# Side-chain choices in a minibinder for Peptidase E

A backbone hydrogen bond buried in an interface needs a partner, a hydrophobic patch needs a cover of the right shape, and a charged group is costly to pull out of water. This site on Peptidase E from Pseudomonas palleroniana makes all of these demands at once, with strands to pair with, a nonpolar surface among helices and loops, and charges scattered around it.

Target sequence: MVASSGKTHPNILYISTANGDDRVKIRDFTAKYESAGCTVSNLTVFIPPFPDAGHVSSLFEQADIIYVAGGNTRAMLAVWREFGVTALLKNAWENGKILSGVSAGAICWFDYGHSDSGGRFALVDGMGLLPGALCPHFSSEAGREASFVELVQHEHIQPAYALDDGVALHFKNGKCHQVIHNSAAGLAYEMTTQAPYPIPLSHRSER

Starting binder sequence: VALLEALREGDRVILVFGDPDDDASDEDQAERQRILLGLADRLREAAGAPPEERRAIVREFAAILNR

Predicted starting complex, target first:
């Protein structure tokens, strides 16, 4: 049997560093996207046999979409430095591969991300592919909205984006292109130099 | 559908998702996050060390994560 006439079956590279290569999460992600017609590969750094540079490079070369899991942003970035993953991600993005992620994997692309990993809200350094900052869980965690707004205003970090749960942002060539809503209630916000407070990013029903 | 449409773009694309399903509710993940925090601290302290020494730290914590 030949499936060579299939249209698009994207290869997704799941990067699970932020969750410590949790085998349950790897399995669940793989099953979900394979059932949707994707091929899924996984970059693990904590599960033997440990990857060598050639294997890691091959994973990135084959990927169409790279998806970064949530978890510990600081640990993920530190480990990525040791395996050269940061440079490979930047190169993949520059070569037209899609970067994506949630939580740690959402904020890591920016100059800064809003995180509570130290027991209180703070900004953590990201990779700097996108200018400014991102705050996930904006309306759903007590105190996060006020903390993020204050930090952005005090540090003069613009542009700044905030996401409610069930909302996604599509960045195209380094610029916010589109808001994608999965939830009727969730919004995305932007803070700029001219308007240094949360302004909803609109779709037609919001205007 | 909207995710698939974004994935068909030929430009430099980044998609960031607000998490309706934050895996932080997994109790086994609480243990993993504590271990990962320790790893981040150890790698920071070893920033001036040779790469092989830093990778040995990662392998040490990998063994802990796999217990």
């Amino acid at each position: 049997m030949v499936a060579s006439s299939g249209k698009t079956h994207p290869n997704i590279l799941y990067i699970s560093t932020a969750n410590g290569d949790d085998r349950v999460k790897i399995r669940d992600f793989t099953a979900k996207y394979e059932s949707a017609g994707c091929t899924v590969s996984n970059l693990t750094v904590f599960i033997p046999p440990f990857p060598d540079a050639g294997h890691v490079s091959s994973l990135f070369e084959q990927a169409d979409i790279i998806y970064v899991a949530g978890g510990n942003t600081r640990a993920m970035l530190a480990v990525w430095r040791e395996f050269g993953v940061t440079a490979l991600l930047k190169n993949a993005w520059e070569n037209g591969k899609i970067l994506s992620g949630v939580s740690a994997g959402a904020i890591c692309w920016f100059d800064y991300g809003h995180s509570d990993s130290g027991g209180r809200f703070a900004l953590v350094d990201g990779m700097g592919l996108l200018p400014g900052a991102l705050c996930p869980h904006f309306s759903s965690e007590a105190g996060r909205e006020a903390s993020f707004v204050e930090l952005v205003q005090h540090e003069h970090i613009q542009p700044a984006y905030a996401l409610d749960d069930g909302v996604a942002l599509h960045f195209k060539n380094g610029k916010c292109h589109q808001v994608i809503h999965n939830s009727a209630a969730g919004l995305a916000y932007e803070m700029t130099t001219q308007a240094p407070y949360p302004i909803p990013l609109s779709h037609r029903s919001e205007r | 559908v909207a995710l698939l449409e974004a994935l068909r773009e030929g430009d430099r694309v980044i998609l960031v998702f607000g998490d309706p399903d934050d895996d932080a509710s997994d109790e086994d993940q609480a243990e993993r996050q504590r271990i990962l925090l320790g790893l981040a601290d150890r790698l920071r302290e070893a920033a001036g060390a040779p790469p092989e020494e830093r990778r040995a730290i990662v392998r040490e914590f990998a063994a802990i994560l796999n217990r």

The 67-residue binder runs a strand between target strands, sets its first helix nearby, and lays its second and third helices around the target's Phe46. Every structure and outcome described here is computed, not measured. Each mutant is compared with the parent sequence, meaning the best design up to that point, and mutations always refer to the binder.

## 1. Val58Lys

Val58Lys, in the third helix, is predicted to impair binding. Valine rests against the target's Phe46 and Phe83. Lysine still reaches both rings and adds a hydrogen bond to the backbone of target Val45, but that probably fails to repay the cost of bringing a charge into an oily patch. Valine stays.

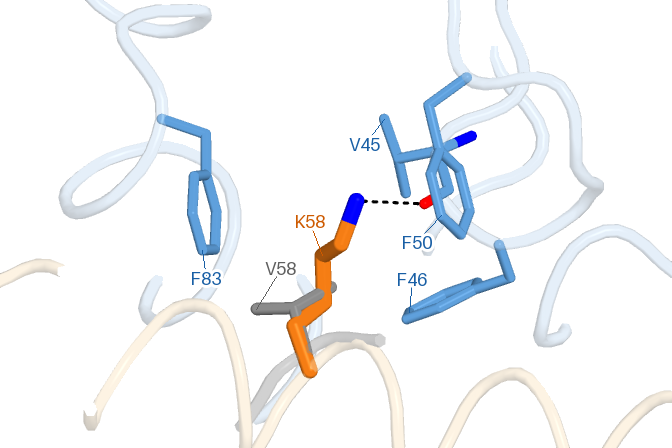
Val58Lys beside target Val45, Phe46, Phe50 and Phe83, with the old side chain in gray, the new one in orange and target residues in blue. Each close-up shows one of several predicted models, with close polar atoms joined by dashes; some don't hold up in repeat predictions, and the text doesn't count them.

## 2. Gln29Glu

For Gln29Glu, in the second helix, the predicted effect is neutral. Glutamine hydrogen-bonds to the target's Asp22 and Asn19 backbone and lies against Lys25. Glutamate exchanges these for a salt bridge with Lys25, apparently an even trade, and the parent sequence is kept.

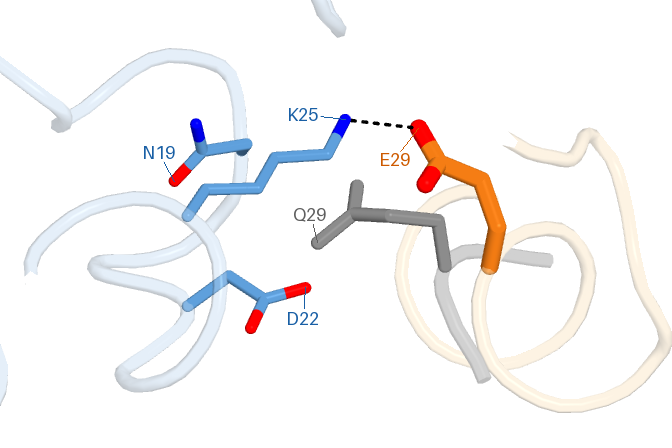
Gln29Glu with target Asn19, Asp22 and Lys25.

## 3. Arg12Asn

Arg12Asn, in the loop before the strand, is expected to leave affinity about the same. Arginine leans on the target's Trp93 and Glu94, whereas asparagine hydrogen-bonds to their backbones and still touches Trp93. Main-chain bonding to target Asn173 survives. The long, positive side chain seems dispensable, though this mutation is not adopted.

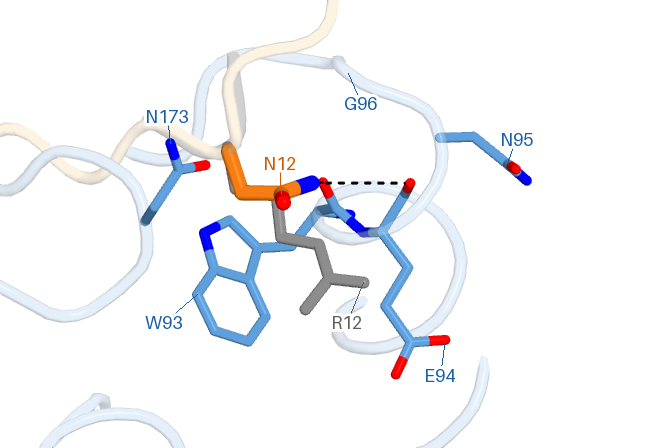
Arg12Asn with target Trp93, Glu94, Asn95, Gly96 and Asn173.

## 4. Leu36Arg

Leu36Arg is predicted to destabilize the complex severely. From the second helix, leucine fills a pocket lined by the target's Asn19, Gly20, Phe46, Asn72 and Ala75. The mutant cannot be placed reliably, so its contacts are unknown. Arginine is plausibly too long and too polar for this space, and leucine remains.

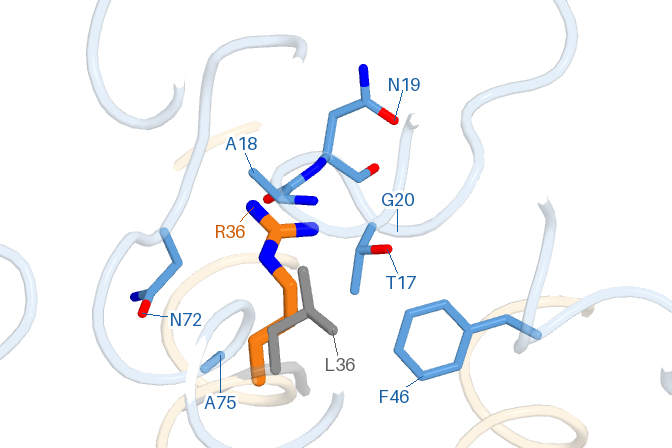
Leu36Arg with target Asn19, Gly20, Phe46, Asn72 and Ala75.

## 5. Ala40Asp

Predicted binding hardly changes with Ala40Asp, one helical turn further along. Alanine sits against the target's Arg74 and Ala75, and aspartate keeps that position while forming a salt bridge with Arg74. The new attraction may only just offset the water that the carboxylate sheds. The parent sequence stands.

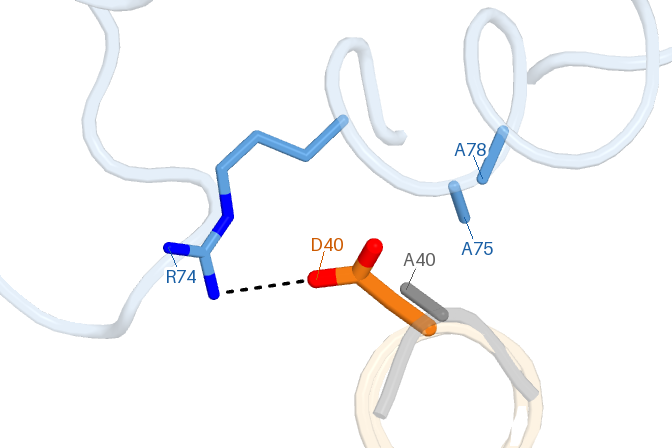
Ala40Asp with target Arg74, Ala75 and Ala78.

## 6. Asp23Asn

Asp23Asn, in the loop after the strand, has no clear predicted effect. Aspartate forms a salt bridge with the target's Lys25, which asparagine only grazes. That ion pair appears to be worth little, as is common where water can compete. Aspartate is retained.

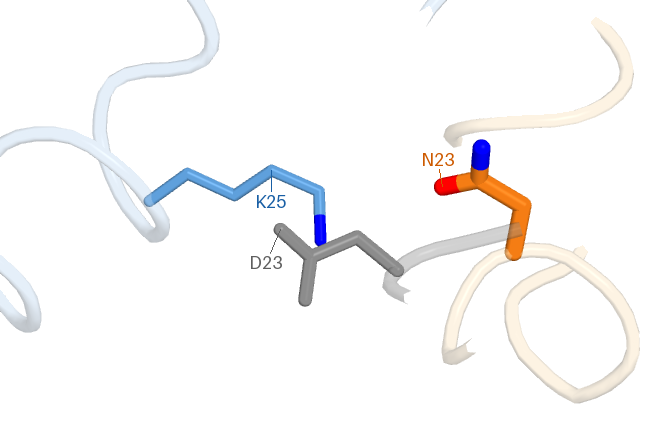
Asp23Asn with target Lys25.

## 7. Leu36Ile

Leu36Ile is expected to reduce affinity. Leucine's fit between the target's Gly20, Phe46 and Ala75 gives way to a model too uncertain to read contacts from. Isoleucine is equally large and similarly hydrophobic but branches closer to the backbone, which suggests that shape matters in this pocket. The mutation is dropped.

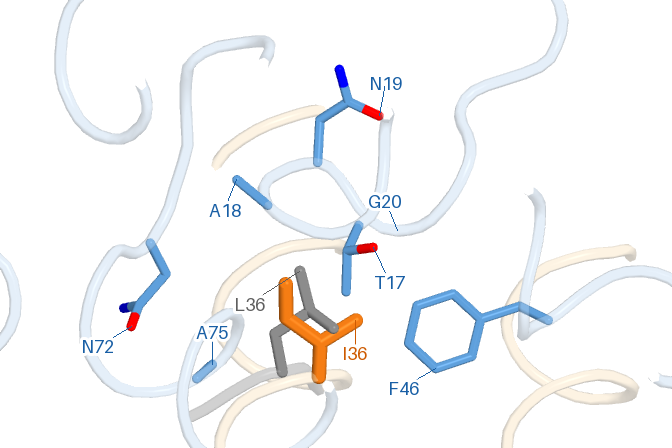
Leu36Ile with target Asn19, Gly20, Phe46, Asn72 and Ala75.

## 8. Arg12Gly

Arg12Gly is predicted to improve binding. Glycine gives up arginine's contacts with the target's Trp93 and Glu94 but keeps a backbone hydrogen bond to Asn173, while binder Leu15 loses touch with target Ile98. These losses do not explain a gain. Since asparagine made no difference here, glycine's particular backbone freedom may be what helps the loop. This mutant becomes the parent sequence.

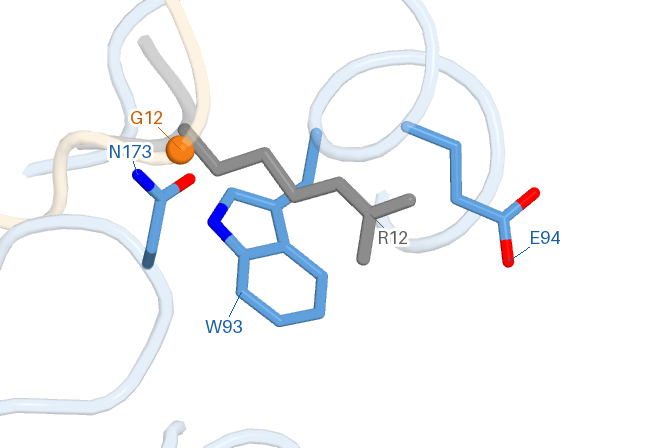
Arg12Gly with target Trp93, Glu94 and Asn173.

## 9. Ile14Leu

With Ile14Leu, in the strand, expected affinity holds steady. Isoleucine nestles among the target's Trp93, Leu99, Trp109, Leu129 and Leu130. Leucine reaches all but Leu129 and preserves the backbone pairing with target Phe171, so this hydrophobic cluster seems to allow some variation in shape. Isoleucine stays.

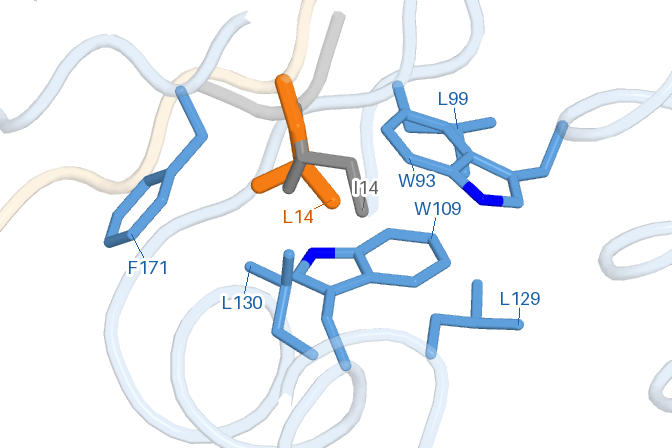
Ile14Leu with target Trp93, Leu99, Trp109, Leu129, Leu130 and Phe171.

## 10. Ala6Arg

The predicted effect of Ala6Arg, in the first helix, is negative. Alanine just brushes the target's Ile98, and arginine finds no lasting partner. Binder Leu3 and Leu7 also come away from target Ile65 and Ile98, respectively. The bulky, charged residue may unseat the helix, so even a position with little contact of its own can matter. Alanine is kept.

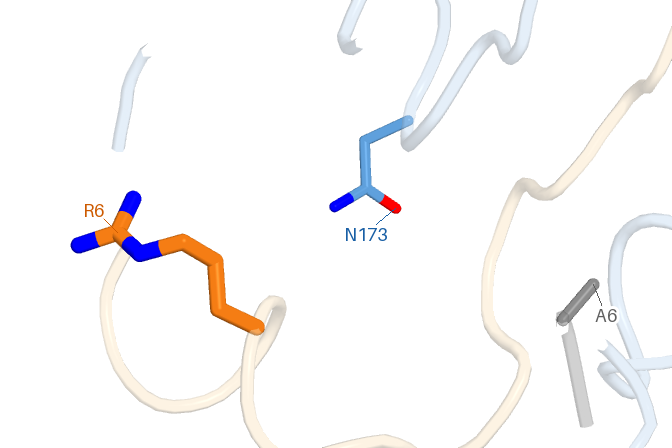
Ala6Arg with target Asn173, the old binder overlaid on the new pose.

## 11. Asp19Glu

Asp19Glu, just past the strand, is predicted to make little difference to binding. Both acids merely skim the target near Val102, His137 and Gly166. Binder Gly18 gains a backbone hydrogen bond with target Asp165, but the longer side chain finds no firm partner itself. The parent sequence is unchanged.

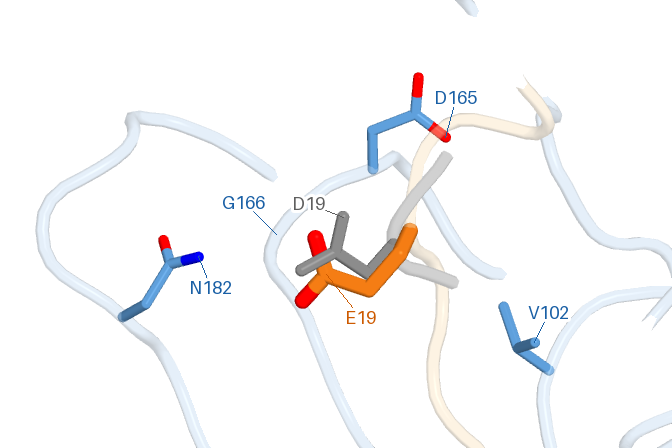
Asp19Glu with target Val102, Asp165, Gly166 and Asn182.

## 12. Leu36Phe

Leu36Phe is expected to reduce affinity sharply. The ring keeps leucine's contacts with the target's Asn19, Gly20, Asn72 and Ala75 but misses Phe46. Nearby, binder Gln29 loses its hydrogen bonds to target Asn19 and Asp22. A broad, rigid side chain probably shifts the helix out of its seat, and the mutation is discarded.

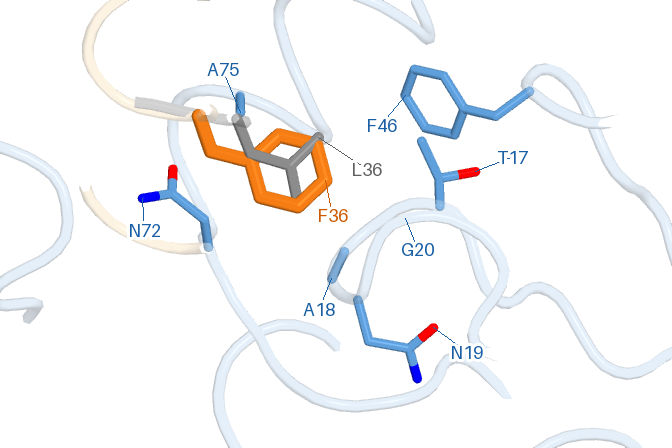
Leu36Phe with target Asn19, Gly20, Phe46, Asn72 and Ala75.

## 13. Ala62Phe

For Ala62Phe, in the third helix, the predicted effect is strongly negative. Alanine's methyl group tucks against the target's Phe46 and Phe50, while the mutant yields no trustworthy binding arrangement. Aromatic neighbors might seem to invite another ring, but there is likely no room for one. Alanine remains.

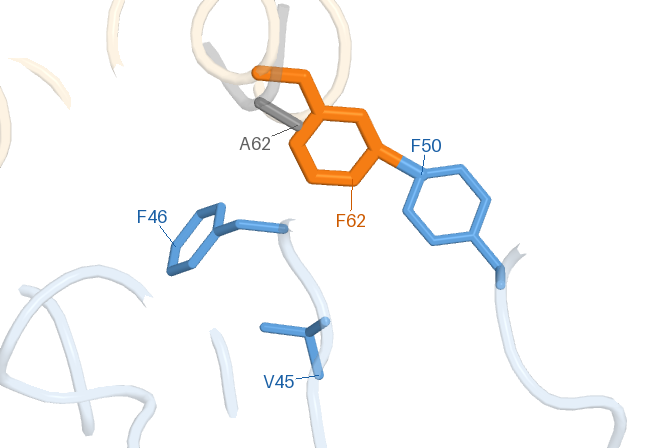
Ala62Phe with target Val45, Phe46 and Phe50.

## 14. Ala2Pro

Ala2Pro, at the start of the first helix, is predicted to stabilize the complex. Both residues touch the target's Ile180, but with proline, binder Leu3 also meets target Tyr67 and binder Leu4 meets target Cys38. Farther away, binder Arg44 no longer lies near the like-charged target Arg74. Proline often suits a helix's first turn and may settle this one against the hydrophobic surface. It joins Arg12Gly in the parent sequence.

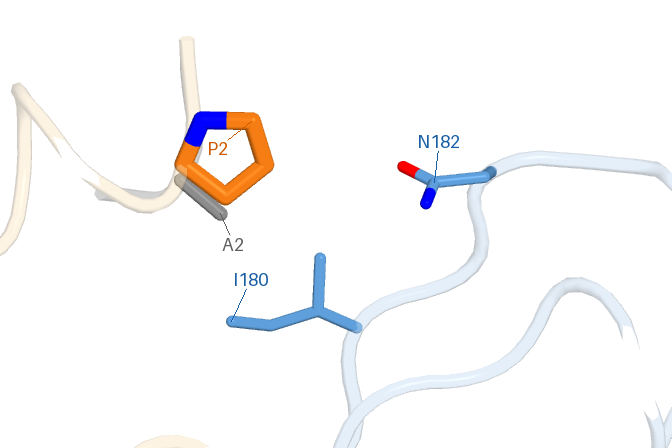
Ala2Pro with target Ile180 and Asn182.

## 15. Val13Gly

Val13Gly, at the entrance to the strand, is expected to enhance affinity. Glycine forfeits valine's contact with the target's Ile98 but keeps the backbone hydrogen bond to Leu99. The first helix rearranges its contacts: binder Leu4 and Leu7 reach target Pro10 and Asp64, and binder Glu9 swaps target His170 and a backbone bond to Lys172 for a hydrogen bond with His177. A more pliable loop may let the helix lie better. The mutation is carried forward.

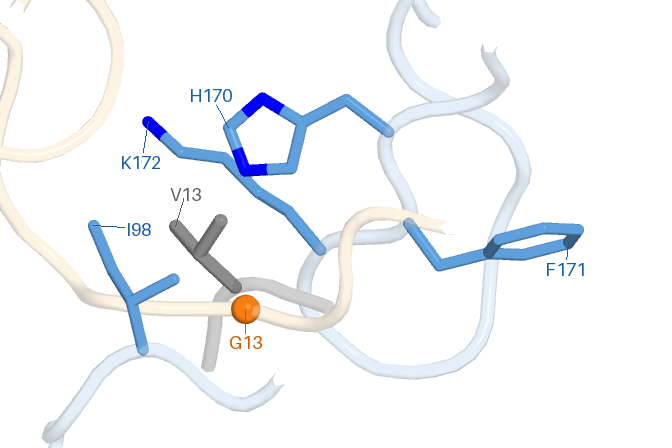
Val13Gly with target Ile98, His170, Phe171 and Lys172.

## 16. Ile14Val

Ile14Val leaves predicted binding essentially as it was. The shorter side chain no longer reaches the target's Trp93 or Leu129, yet it holds Leu99, Trp109 and Leu130 and still pairs with the Phe171 backbone. As with leucine, covering this shared part of the cluster appears sufficient. The parent sequence keeps isoleucine.

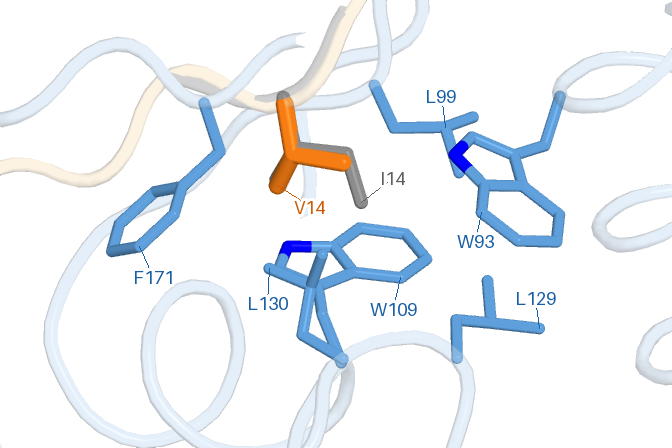
Ile14Val with target Trp93, Leu99, Trp109, Leu129, Leu130 and Phe171.

## 17. Val58Ile

No real change in affinity is expected from Val58Ile. In the parent sequence, valine touches the target's Phe46, Val79 and Phe83, and isoleucine extends this to Glu82. Set beside the lysine mutant, this suggests that the patch accepts a little more bulk if it is nonpolar. Valine is retained.

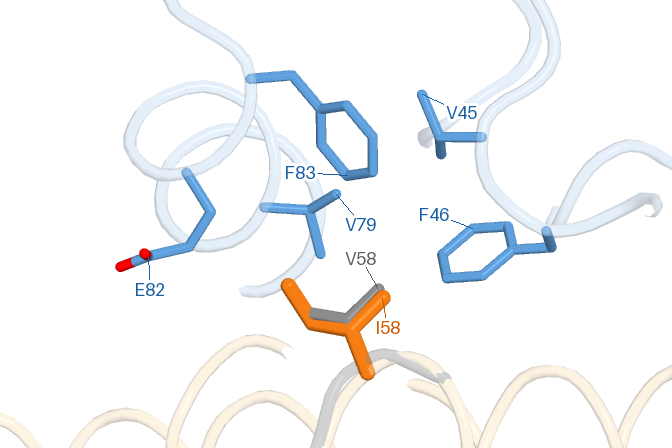
Val58Ile with target Val45, Phe46, Val79, Glu82 and Phe83.

## 18. Leu36Tyr

Leu36Tyr is predicted to impair binding greatly. Tyrosine touches everything leucine does and adds hydrogen bonds to the backbones of target Thr17 and Gly20. However, binder Gln29 loses its bonds to target Asn19 and Asp22, and binder Gln33 its bond to target Ala18. As with phenylalanine, the ring seems to fit only at its neighbors' expense. Leucine stays.

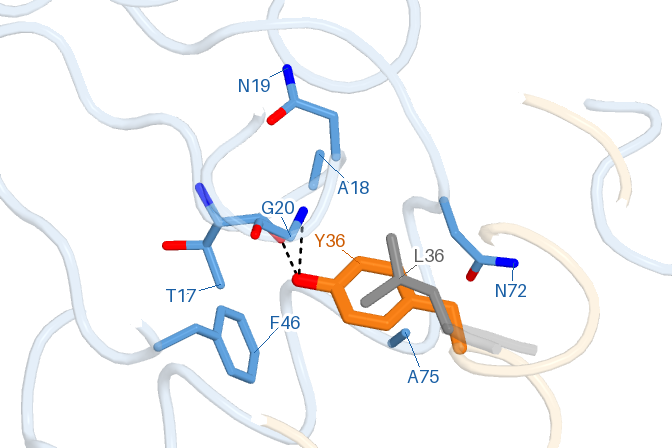
Leu36Tyr with target Thr17, Ala18, Asn19, Gly20, Phe46, Asn72 and Ala75.

## The final design

The best design is Ala2Pro/Arg12Gly/Val13Gly. It is predicted to bind far better than the starting sequence, and its interface is modelled with confidence.

Final binder sequence: VPLLEALREGDGGILVFGDPDDDASDEDQAERQRILLGLADRLREAAGAPPEERRAIVREFAAILNR

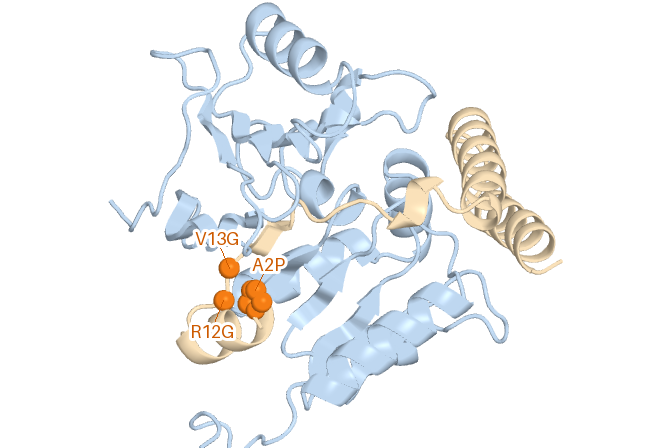
The final complex, with the target in pale blue, the binder in pale orange and the side chains that differ from the start as orange spheres.

## What this target wants from a binder

The predictions favor a strand held by backbone hydrogen bonds, running from binder Gly13 to Gly18 and pairing with target Leu99 and Gly101 on one side and Val167, Leu169 and Phe171 on the other. Binder position 14 accepts isoleucine, leucine or valine. The binder's Leu15, Val16 and Phe17 supply further hydrophobic contact, though they are untested.

Ahead of the strand, the models prefer glycines at binder positions 12 and 13 and proline at 2, with Leu3, Leu4 and Leu7 lying against the target. Alanine does better than arginine at position 6.

Around the target's Phe46, the predictions favor closely fitted nonpolar side chains: leucine at binder position 36, valine or isoleucine at 58, and alanine at 62. They argue against arginine, isoleucine or an aromatic ring at 36, lysine at 58 and phenylalanine at 62. Adding a salt bridge at binder position 29 or 40, or removing one at 23, barely changes predicted binding, so shape and backbone pairing deserve attention before charge.